# Mutating a minibinder against a phosphate ABC transporter ATP-binding protein

The target is a bacterial phosphate ABC transporter ATP-binding protein.

Target sequence: MNSLNDIPSPAREPEPTEAKVVASEDAKPAPEEAKPAASPQAKPVAAKNLHLATKVSVRNLNFLYGNSLALKNINLPIYTNKVTSFIGPSGCGKSTLLRVLNRMYDLYPKQRAEGEVLLDGVNILRPDQDLNLLRARIGMVFQKPTPFPMSIYDNIAFGIRLYEKLSKSELNDRVEAALKRAALWDEVKDKLHNSGLSLSGGQQQRLCIARTVAVQPEVILLDEPCSALDPISTAKVEETIDELKSNYTIAIVTHNMQQAARVSEYTAFMYLGEIIEFGFTAQVFTSPEKKQTQNYITGRFG

Starting binder sequence: SLEEAKEKLENIYKETEKVVEKIKGKSEDAYKKMKKLLDKIYKEGMESKDEAIAERFFKKAQYFLYYAKKFLNS

In silico complex, binder last:
């Protein structure tokens, strides 16, 4: 049975029998102009007075590389301003799923998706208006750092300049704010005009995070963001994730189960293109509901 | 291989060029900035003699194509 039948157990259990009519709207978030403030989820309690808003809803998603079915009937919520991690063995579909959420597959022939991905209730897999909405609101950070061959300052300012006419002072403020959100400002404030390529790998990855947040996305997708980083740089990126989640919805693919346990509120275990289990991270790692999840974690969690 | 990485970079450059040309109709200023950056990514990647470096430039071009499409459709 798929984990999606069990849309976060804590959020569902208190709904059905009480007279809390507002909380009974289980799968459908409020209209956009009425949606809850992004940052006020103070506690990860099964509290009925918190409406656990779904930012991205994946429904019956199939994905194909040519004739090969790589994602098989995926159903999953990604909750607003929560960190959701995706774990599983190599080749299970973790990175493929992230690429579908960002429609990266549009870059390649013979790659297609079926089903729905709803961003605030709007299906981003439609061929018409959804690309503008998707691409403006979702940012992605790749496993290997991808700074442009330009200065630290210009790496961040480039995207801002394309969309906005800002004074020099306003642009400087935006660049500084982005670098502070990525925990990089203090390390580079005296060398903003040096090449972004001259930075360490860990600094380059935080520069890519800064570039991503500078254009103010709503969802950030992290594809193994620390796999090439030493432990000190990894800790800095994880600290950045913790700071960002108050204003951003975050999905992270990682093969590092300790990292998933440290940074995420929700975890999805994937195997051979399927979601095997989805739930609170603490529960998934300490008392998983599926034997397959238990076997994976006990065999790999050290 | 280095040759495979450069072939991927060549292919994505050609695809991205088409997108950047369409941006010209939307904004001449954005076109000039994007074309300059795209050509720099391509040149530095193709001049690489290290497979890992060429692959990183292919990844930069992938992100740039996504970014250019994002701007074109905004």
């Amino acid at each position: 049975m798929n984990s999606l039948n069990d849309i976060p157990s804590p959020a569902r259990e208190p709904e059905p029998t009480e007279a809390k009519v507002v909380a009974s709207e289980d799968a459908k978030p409020a209209p956009e102009e009425a949606k809850p403030a992004a940052s006020p989820q103070a506690k990860p309690v099964a509290a009925k007075n918190l409406h656990l808003a779904t930012k991205v809803s994946v429904r019956n998603l199939n994905f194909l590389y040519g004739n090969s079915l790589a994602l098989k009937n995926i159903n999953l919520p990604i909750y607003t301003n929560k960190v959701t991690s995706f774990i599983g063995p190599s080749g299970c579909g973790k990175s493929t799923l992230l690429r579908v959420l960002n429609r990266m597959y549009d870059l390649y022939p013979k790659q297609r998706a079926e089903g729905e991905v709803l961003l605030d209730g709007v299906n981003i897999l439609r061929p018409d208006q959804d690309l503008n909405l998707l691409r403006a609101r979702i940012g992605m950070v790749f496993q290997k750092p991808t700074p442009f061959p330009m200065s630290i300052y210009d790496n961040i300012a480039f995207g801002i300049r394309l969309y906005e006419k800002l004074s020099k002072s306003e642009l400087n403020d935006r660049v500084e704010a982005a670098l502070k959100r990525a925990a990089l400002w203090d390390e580079v404030k005296d060398k903003l005009h040096n090449s972004g390529l001259s930075l360490s790998g860990g600094q380059q990855q935080r520069l890519c995070i800064a570039r991503t947040v500078a254009v103010q996305p709503e969802v950030i997708l992290l594809d193994e963001p620390c796999s090439a980083l030493d432990p000190i740089s990894t800790a800095k990126v994880e600290e950045t994730i913790d700071e960002l989640k108050s204003n951003y919805t975050i999905a992270i693919v990682t093969h590092n189960m300790q990292q998933a346990a440290r940074v995420s509120e929700y975890t999805a275990f994937m195997y051979l293109g399927e979601i095997i289990e989805f739930g609170f991270t603490a529960q998934v790692f300490t008392s998983p509901e599926k034997k397959q999840t238990q076997n994976y974690i006990t065999g790999r969690f050290g | 291989s280095l040759e495979e990485a450069k072939e991927k970079l060549e292919n994505i450059y050609k695809e991205t060029e088409k997108v950047v040309e369409k941006i010209k109709g939307k904004s001449e200023d954005a076109y000039k900035k994007m074309k300059k950056l795209l050509d720099k990514i391509y040149k530095e990647g193709m001049e690489s003699k290290d497979e890992a470096i060429a692959e990183r430039f292919f990844k930069k071009a992938q992100y740039f194509l996504y970014y250019a499409k994002k701007f074109l459709n905004s």

Nothing here has been assayed; all structures and effects on binding are a model's predictions.

## K60→I, Q62→E and F64→L

In binder helix 3, K60 lies against target T146 and hydrogen-bonds to the P147 backbone, Q62 bonds to target Y108, and F64 meets target F148. The variant's predicted grip on the target tightens greatly, and it becomes the parent.

I60 now covers target T146 and F148, E62 keeps its bond, and L64 has no steady partner. The binder shifts, letting its R56 hydrogen-bond to target Q204 and the P145 backbone. These bonds and the nonpolar isoleucine plausibly help, though no mutation is tested alone.

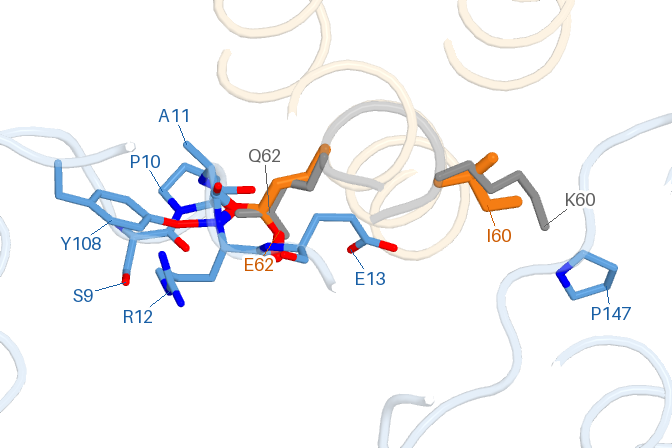
Q62→E and K60→I near target Y108 and P147, with old side chains gray, new ones orange and target residues blue. These views use one predicted model apiece and draw its polar contacts as dashes; the text follows the consensus of the predictions, so the two can differ.

## L37→A and E62→S

L37, in binder helix 2, nestles against target F148, P149, M150 and F158, while E62 bonds to target Y108. The variant's predicted affinity decreases sharply.

A37 only grazes target P149 and M150, and S62 brushes target L107. Alanine probably leaves the hydrophobic patch underfilled, although serine may share the blame.

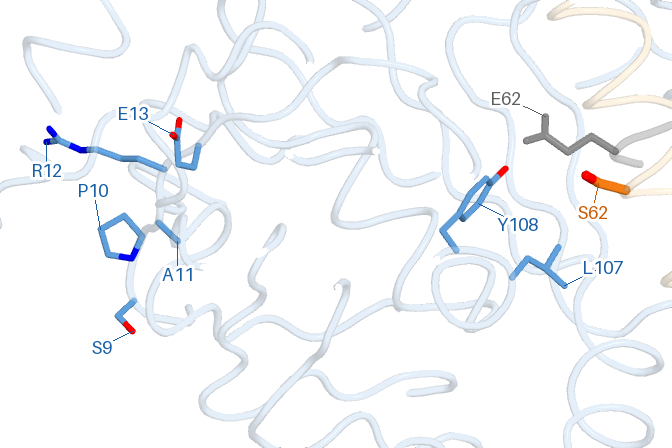
E62→S with target L107 and Y108.

## L37→I, F57→M and E62→W

Binder L37 covers that hydrophobic patch, F57 in helix 3 rests on target P149 and L197, and E62 reaches target Y108. Judged against the parent, the variant's modelled hold is much looser.

I37 misses target F148, and M57 makes no lasting contact. W62 settles on target N102, M104, M140 and F142, while binder Y66 loses the first two. The bulky tryptophan may displace a useful neighbor as packing weakens elsewhere.

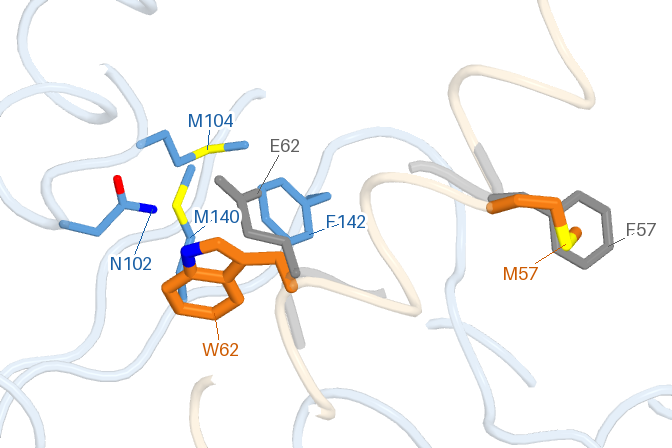
E62→W and F57→M near target N102, M104, M140 and F142, with the old binder overlaid on the new pose.

## M34→A and R56→L

M34 in binder helix 2 touches target L162, and R56 in helix 3 bonds to target Q204 and the P145 backbone. In terms of predicted binding, these mutations make the binder far inferior to the parent.

A34 merely skims target F158, and L56 target P145. Leucine's side chain cannot form arginine's hydrogen bonds and alanine lacks methionine's reach, so either loss could matter.

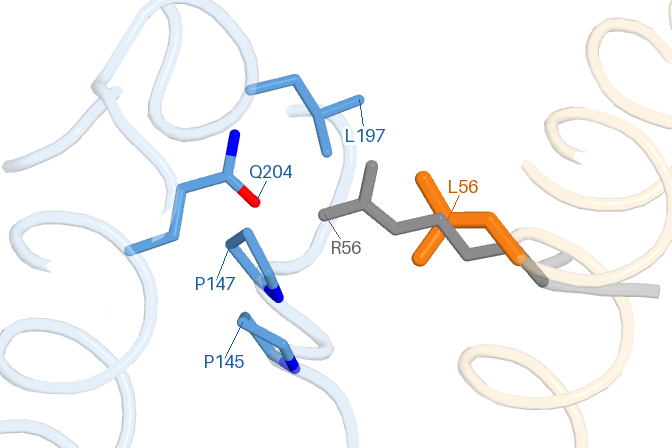
R56→L with target P145, P147, L197 and Q204.

## F57→Y and I60→M

Binder F57 contacts target P149 and L197, and I60 contacts target T146 and F148. The variant's computed grip neither tightens nor loosens appreciably, so the parent stays.

Both replacements touch the same region lightly, while binder K70 gains packing against target R135. That gain may offset the lighter contacts.

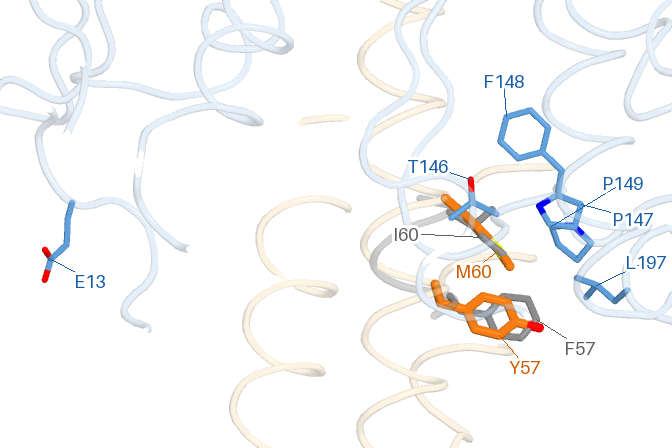
F57→Y and I60→M near target T146, F148, P149 and L197.

## A30→T and E62→D

A30 in binder helix 2 grazes target L162, and E62 bonds to target Y108. The variant's expected affinity decreases.

T30 and D62 preserve those interactions, and binder M34 adds contact with target F158. The contacts do not explain the decline. Both new residues generally favor helices less than the old ones, which may contribute.

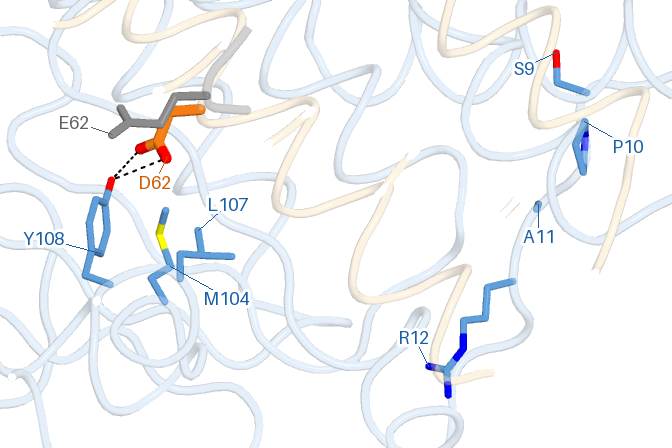
E62→D with target M104, L107 and Y108.

## R56→Y and I60→F

Binder R56 bonds to target P145 and Q204, and I60, a helical turn away, lies on target T146 and F148. Against the parent, the variant's predicted hold is far looser.

The model cannot place this binder reliably, so its contacts are unknown. Two aromatic rings might crowd the target loop while sacrificing arginine's bonds.

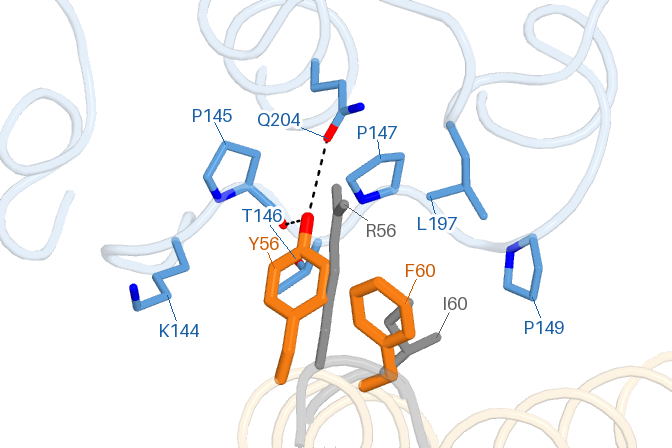
R56→Y and I60→F with target P145, T146, P147 and Q204.

## D29→Y and L37→W

In binder helix 2, D29 has no steady partner, whereas L37 meets target F148, P149, M150 and F158. These mutations make the binder inferior to the parent in modelled binding.

Y29 reaches target F158 and R161. W37 keeps most of the patch but loses target F148, and binder F57 leaves target P149. Tryptophan may be too large to preserve the parent's fit.

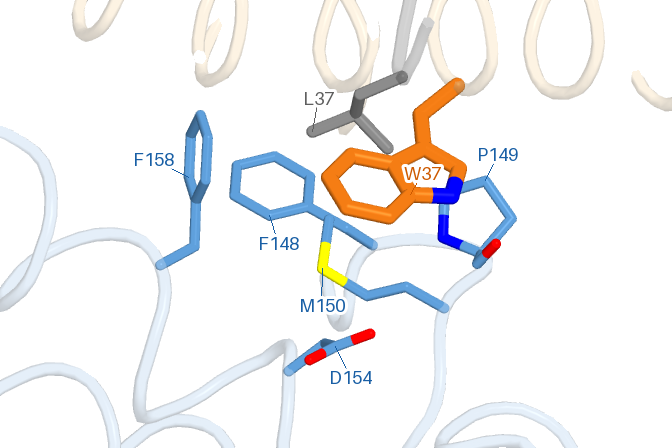
L37→W with target F148, P149, M150 and F158.

## E62→D and F71→L

Binder E62 bonds to target Y108, while F71, late in helix 3, lies against target L162 and Y163. The variant's predicted grip loosens markedly.

D62 loses the bond, and L71 retains only target Y163. The shifted binder also brings its K33 near target R161, another positive charge. Reduced packing and repulsion could both contribute.

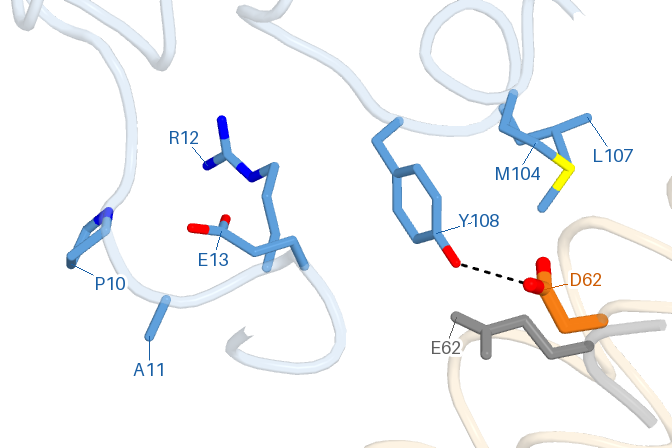
E62→D beside target M104, L107 and Y108.

## E62→R and Y67→R

In binder helix 3, E62 bonds to target Y108, and Y67 covers target F158, G159 and L162. The variant's computed affinity is roughly maintained, and the parent is kept.

R62 has no steady contact, and R67 only brushes target G159 and Y163. Binder L64 gains target F148, perhaps compensating. Binder R56 loses its bond to target P145, so neither that bond nor the one to Y108 appears indispensable.

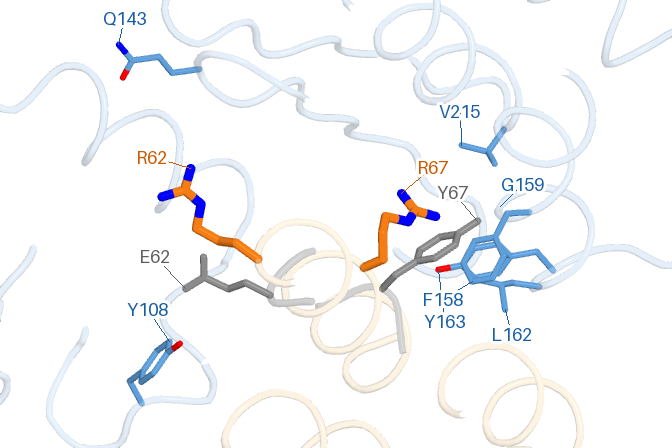
E62→R and Y67→R with target Y108, F158, G159, L162 and Y163.

## M46→R and K59→R

M46 in binder helix 2 makes no lasting target contact, and K59 in helix 3 skims target T146. The variant's modelled hold is neither clearly firmer nor looser than the parent's, and neither mutation is retained.

R46 remains unengaged, while R59 approaches target R99 in a shifted pose. Any repulsion between them seems small or offset.

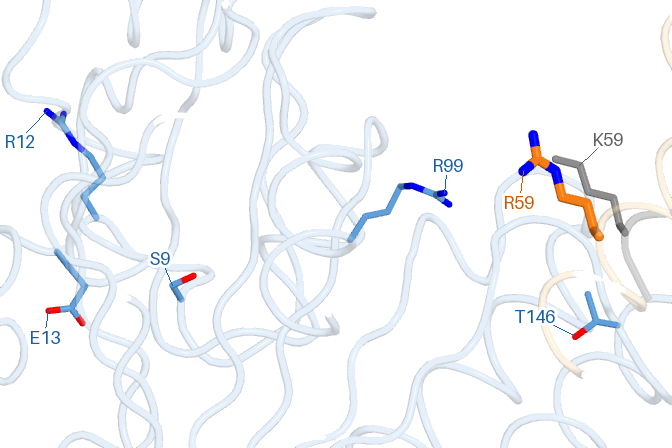
K59→R with target R99 and T146.

## I12→A and F57→Y

I12 in binder helix 1 lacks a steady target partner, while F57 touches target P149 and L197. In predicted binding, the variant is on par with the parent, which stays.

A12 remains off the interface, and Y57 rests on target P149. Tyrosine again appears tolerable here, presumably because it preserves the aromatic ring.

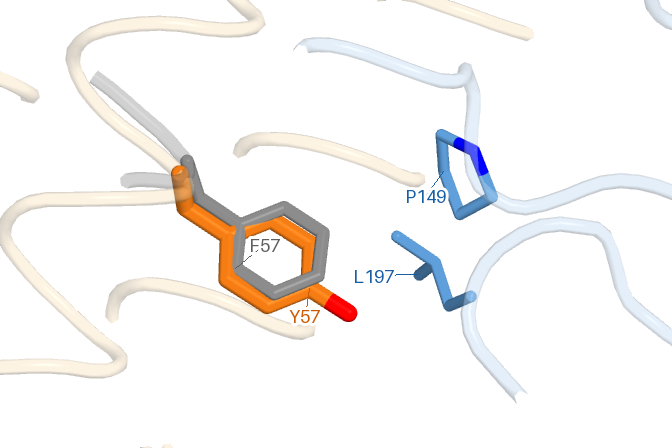
F57→Y with target P149 and L197.

## I41→G and Y67→L

I41 in binder helix 2 contacts target P149, and Y67 meets target F158, G159 and L162. The variant's computed grip loosens greatly.

G41 loses contact. L67 keeps tyrosine's partners and adds target Y163 and V215, but the binder shifts, breaking the hydrogen bonds of its R56 and Y66. Since leucine remains well packed, glycine, which removes a side chain and tends to destabilize helices, is the likelier cause.

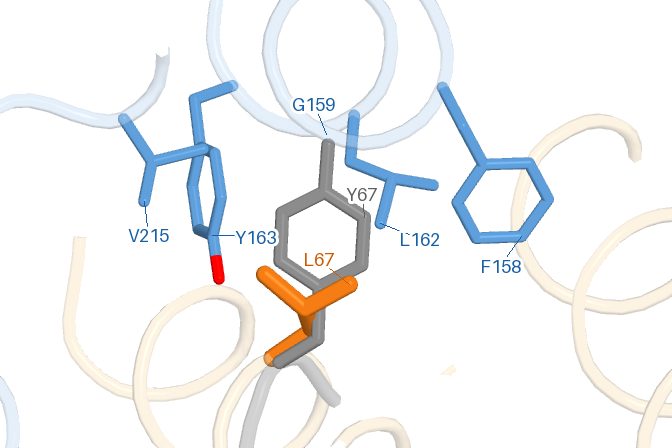
Y67→L near target F158, G159, L162, Y163 and V215, with the old binder overlaid on the new pose.

## Y67→L and F71→V

Binder Y67 lies on target F158, G159 and L162, and F71 on target L162 and Y163. The variant's predicted affinity increases, and it becomes the parent.

L67 contacts target F148, F158 and L162, and binder L64 also reaches F148, while V71 only grazes phenylalanine's former partners. Better nonpolar coverage of target F148 plausibly explains the gain, though the two mutations' effects cannot be separated.

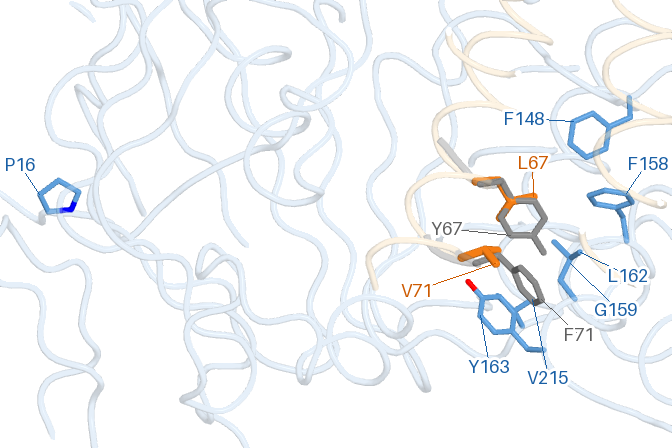
Y67→L and F71→V with target F148, F158, L162 and Y163.

## V71→Y and N73→L

At the end of binder helix 3, V71 lightly touches target L162 and Y163, and N73 brushes target Q129 and N132. Judged against the parent, the variant's predicted hold is firmer, and both mutations are carried forward.

In a shifted pose, Y71 lies against target L162 and Y163, and L73 finds target L107. Both replace glancing contacts with hydrophobic packing, so either may supply the benefit.

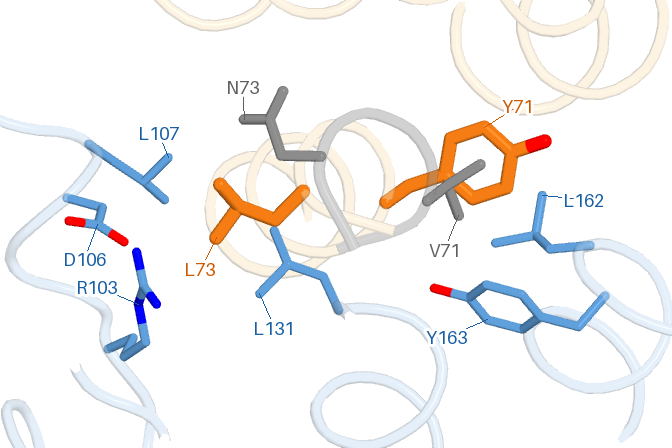
V71→Y and N73→L with target L107, L162 and Y163.

## Y63→F and L67→Y

In binder helix 3, Y63 sits against target F142, T146, F148 and R211, and L67 against target F148 and F158. These mutations are expected to make binding inferior to the parent's.

F63 keeps the same partners. Y67 trades target F148 for G159 and L162, and binder L73 slips off target L107. This fits a preference for leucine at position 67, although the hydroxyl lost at 63 could also matter.

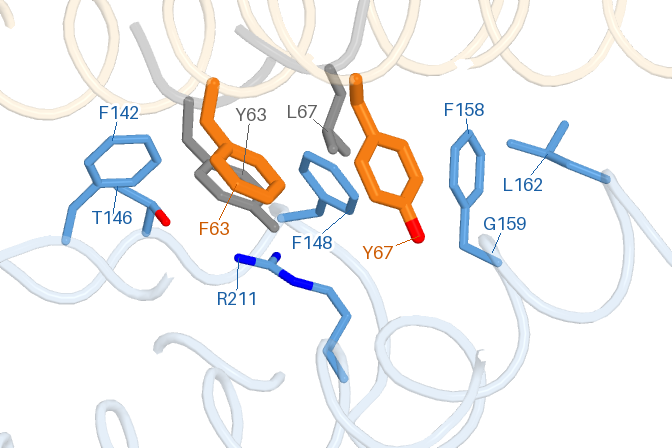
Y63→F and L67→Y with target F142, F148, F158, L162 and R211.

## L37→Y and R56→D

Binder L37 covers target F148, P149, M150 and F158, and R56 bonds to target Q204. The variant's modelled grip loosens severely.

Y37 retains only target M150 and F158, D56 bonds to target T146 instead, and binder F57 loses its packing. A new salt bridge from binder E62 to target R99 apparently cannot repay these losses.

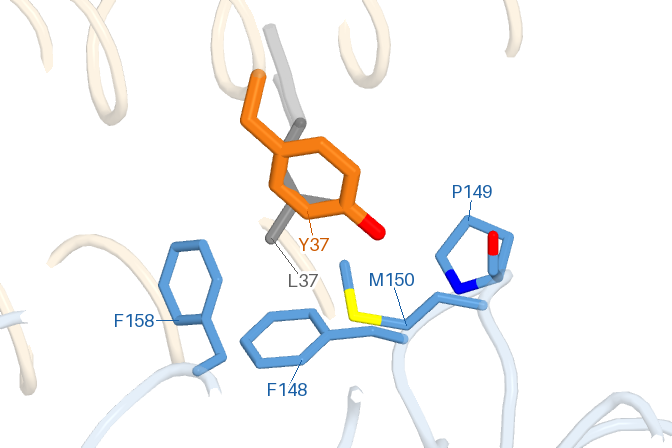
L37→Y with target F148, P149, M150 and F158.

## The final design

The best design is the V71→Y and N73→L variant, predicted to bind far better than the start. Relative to the start, it carries K60→I, Q62→E, F64→L, Y67→L, F71→Y and N73→L, and its interface is modelled with confidence.

Final binder sequence: SLEEAKEKLENIYKETEKVVEKIKGKSEDAYKKMKKLLDKIYKEGMESKDEAIAERFFKIAEYLLYLAKKYLLS

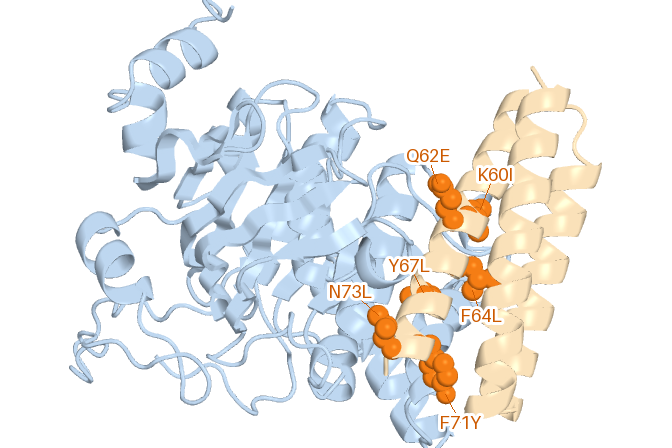
The final complex, with the target pale blue, the binder pale orange and side chains that differ from the start as orange spheres.

## What the target wants from a binder

The predictions favor hydrophobic coverage of target F148, P149, M150 and F158. Binder L37, I41, I60, L64 and L67 supply it with medium-sized aliphatic side chains, supported by Y63 and by phenylalanine or tyrosine at 57. At the end of helix 3, the favored pairing is tyrosine at 71 against target L162 and Y163 with leucine at 73 against target L107.

Among polar contacts, the predictions favor arginine at binder position 56 bonding to target Q204, and the best design also keeps Y66 bonded to target N102. The bond from position 62 to target Y108 appears dispensable.

Because mutations are always combined here, individual warnings remain inferences. Every variant replacing binder L37 or R56 is predicted to bind worse, so both are best preserved. The predictions also argue against glycine at 41, aspartate at 62, aromatic rings at both 56 and 60, and bulky additions that gain contacts at their neighbors' expense.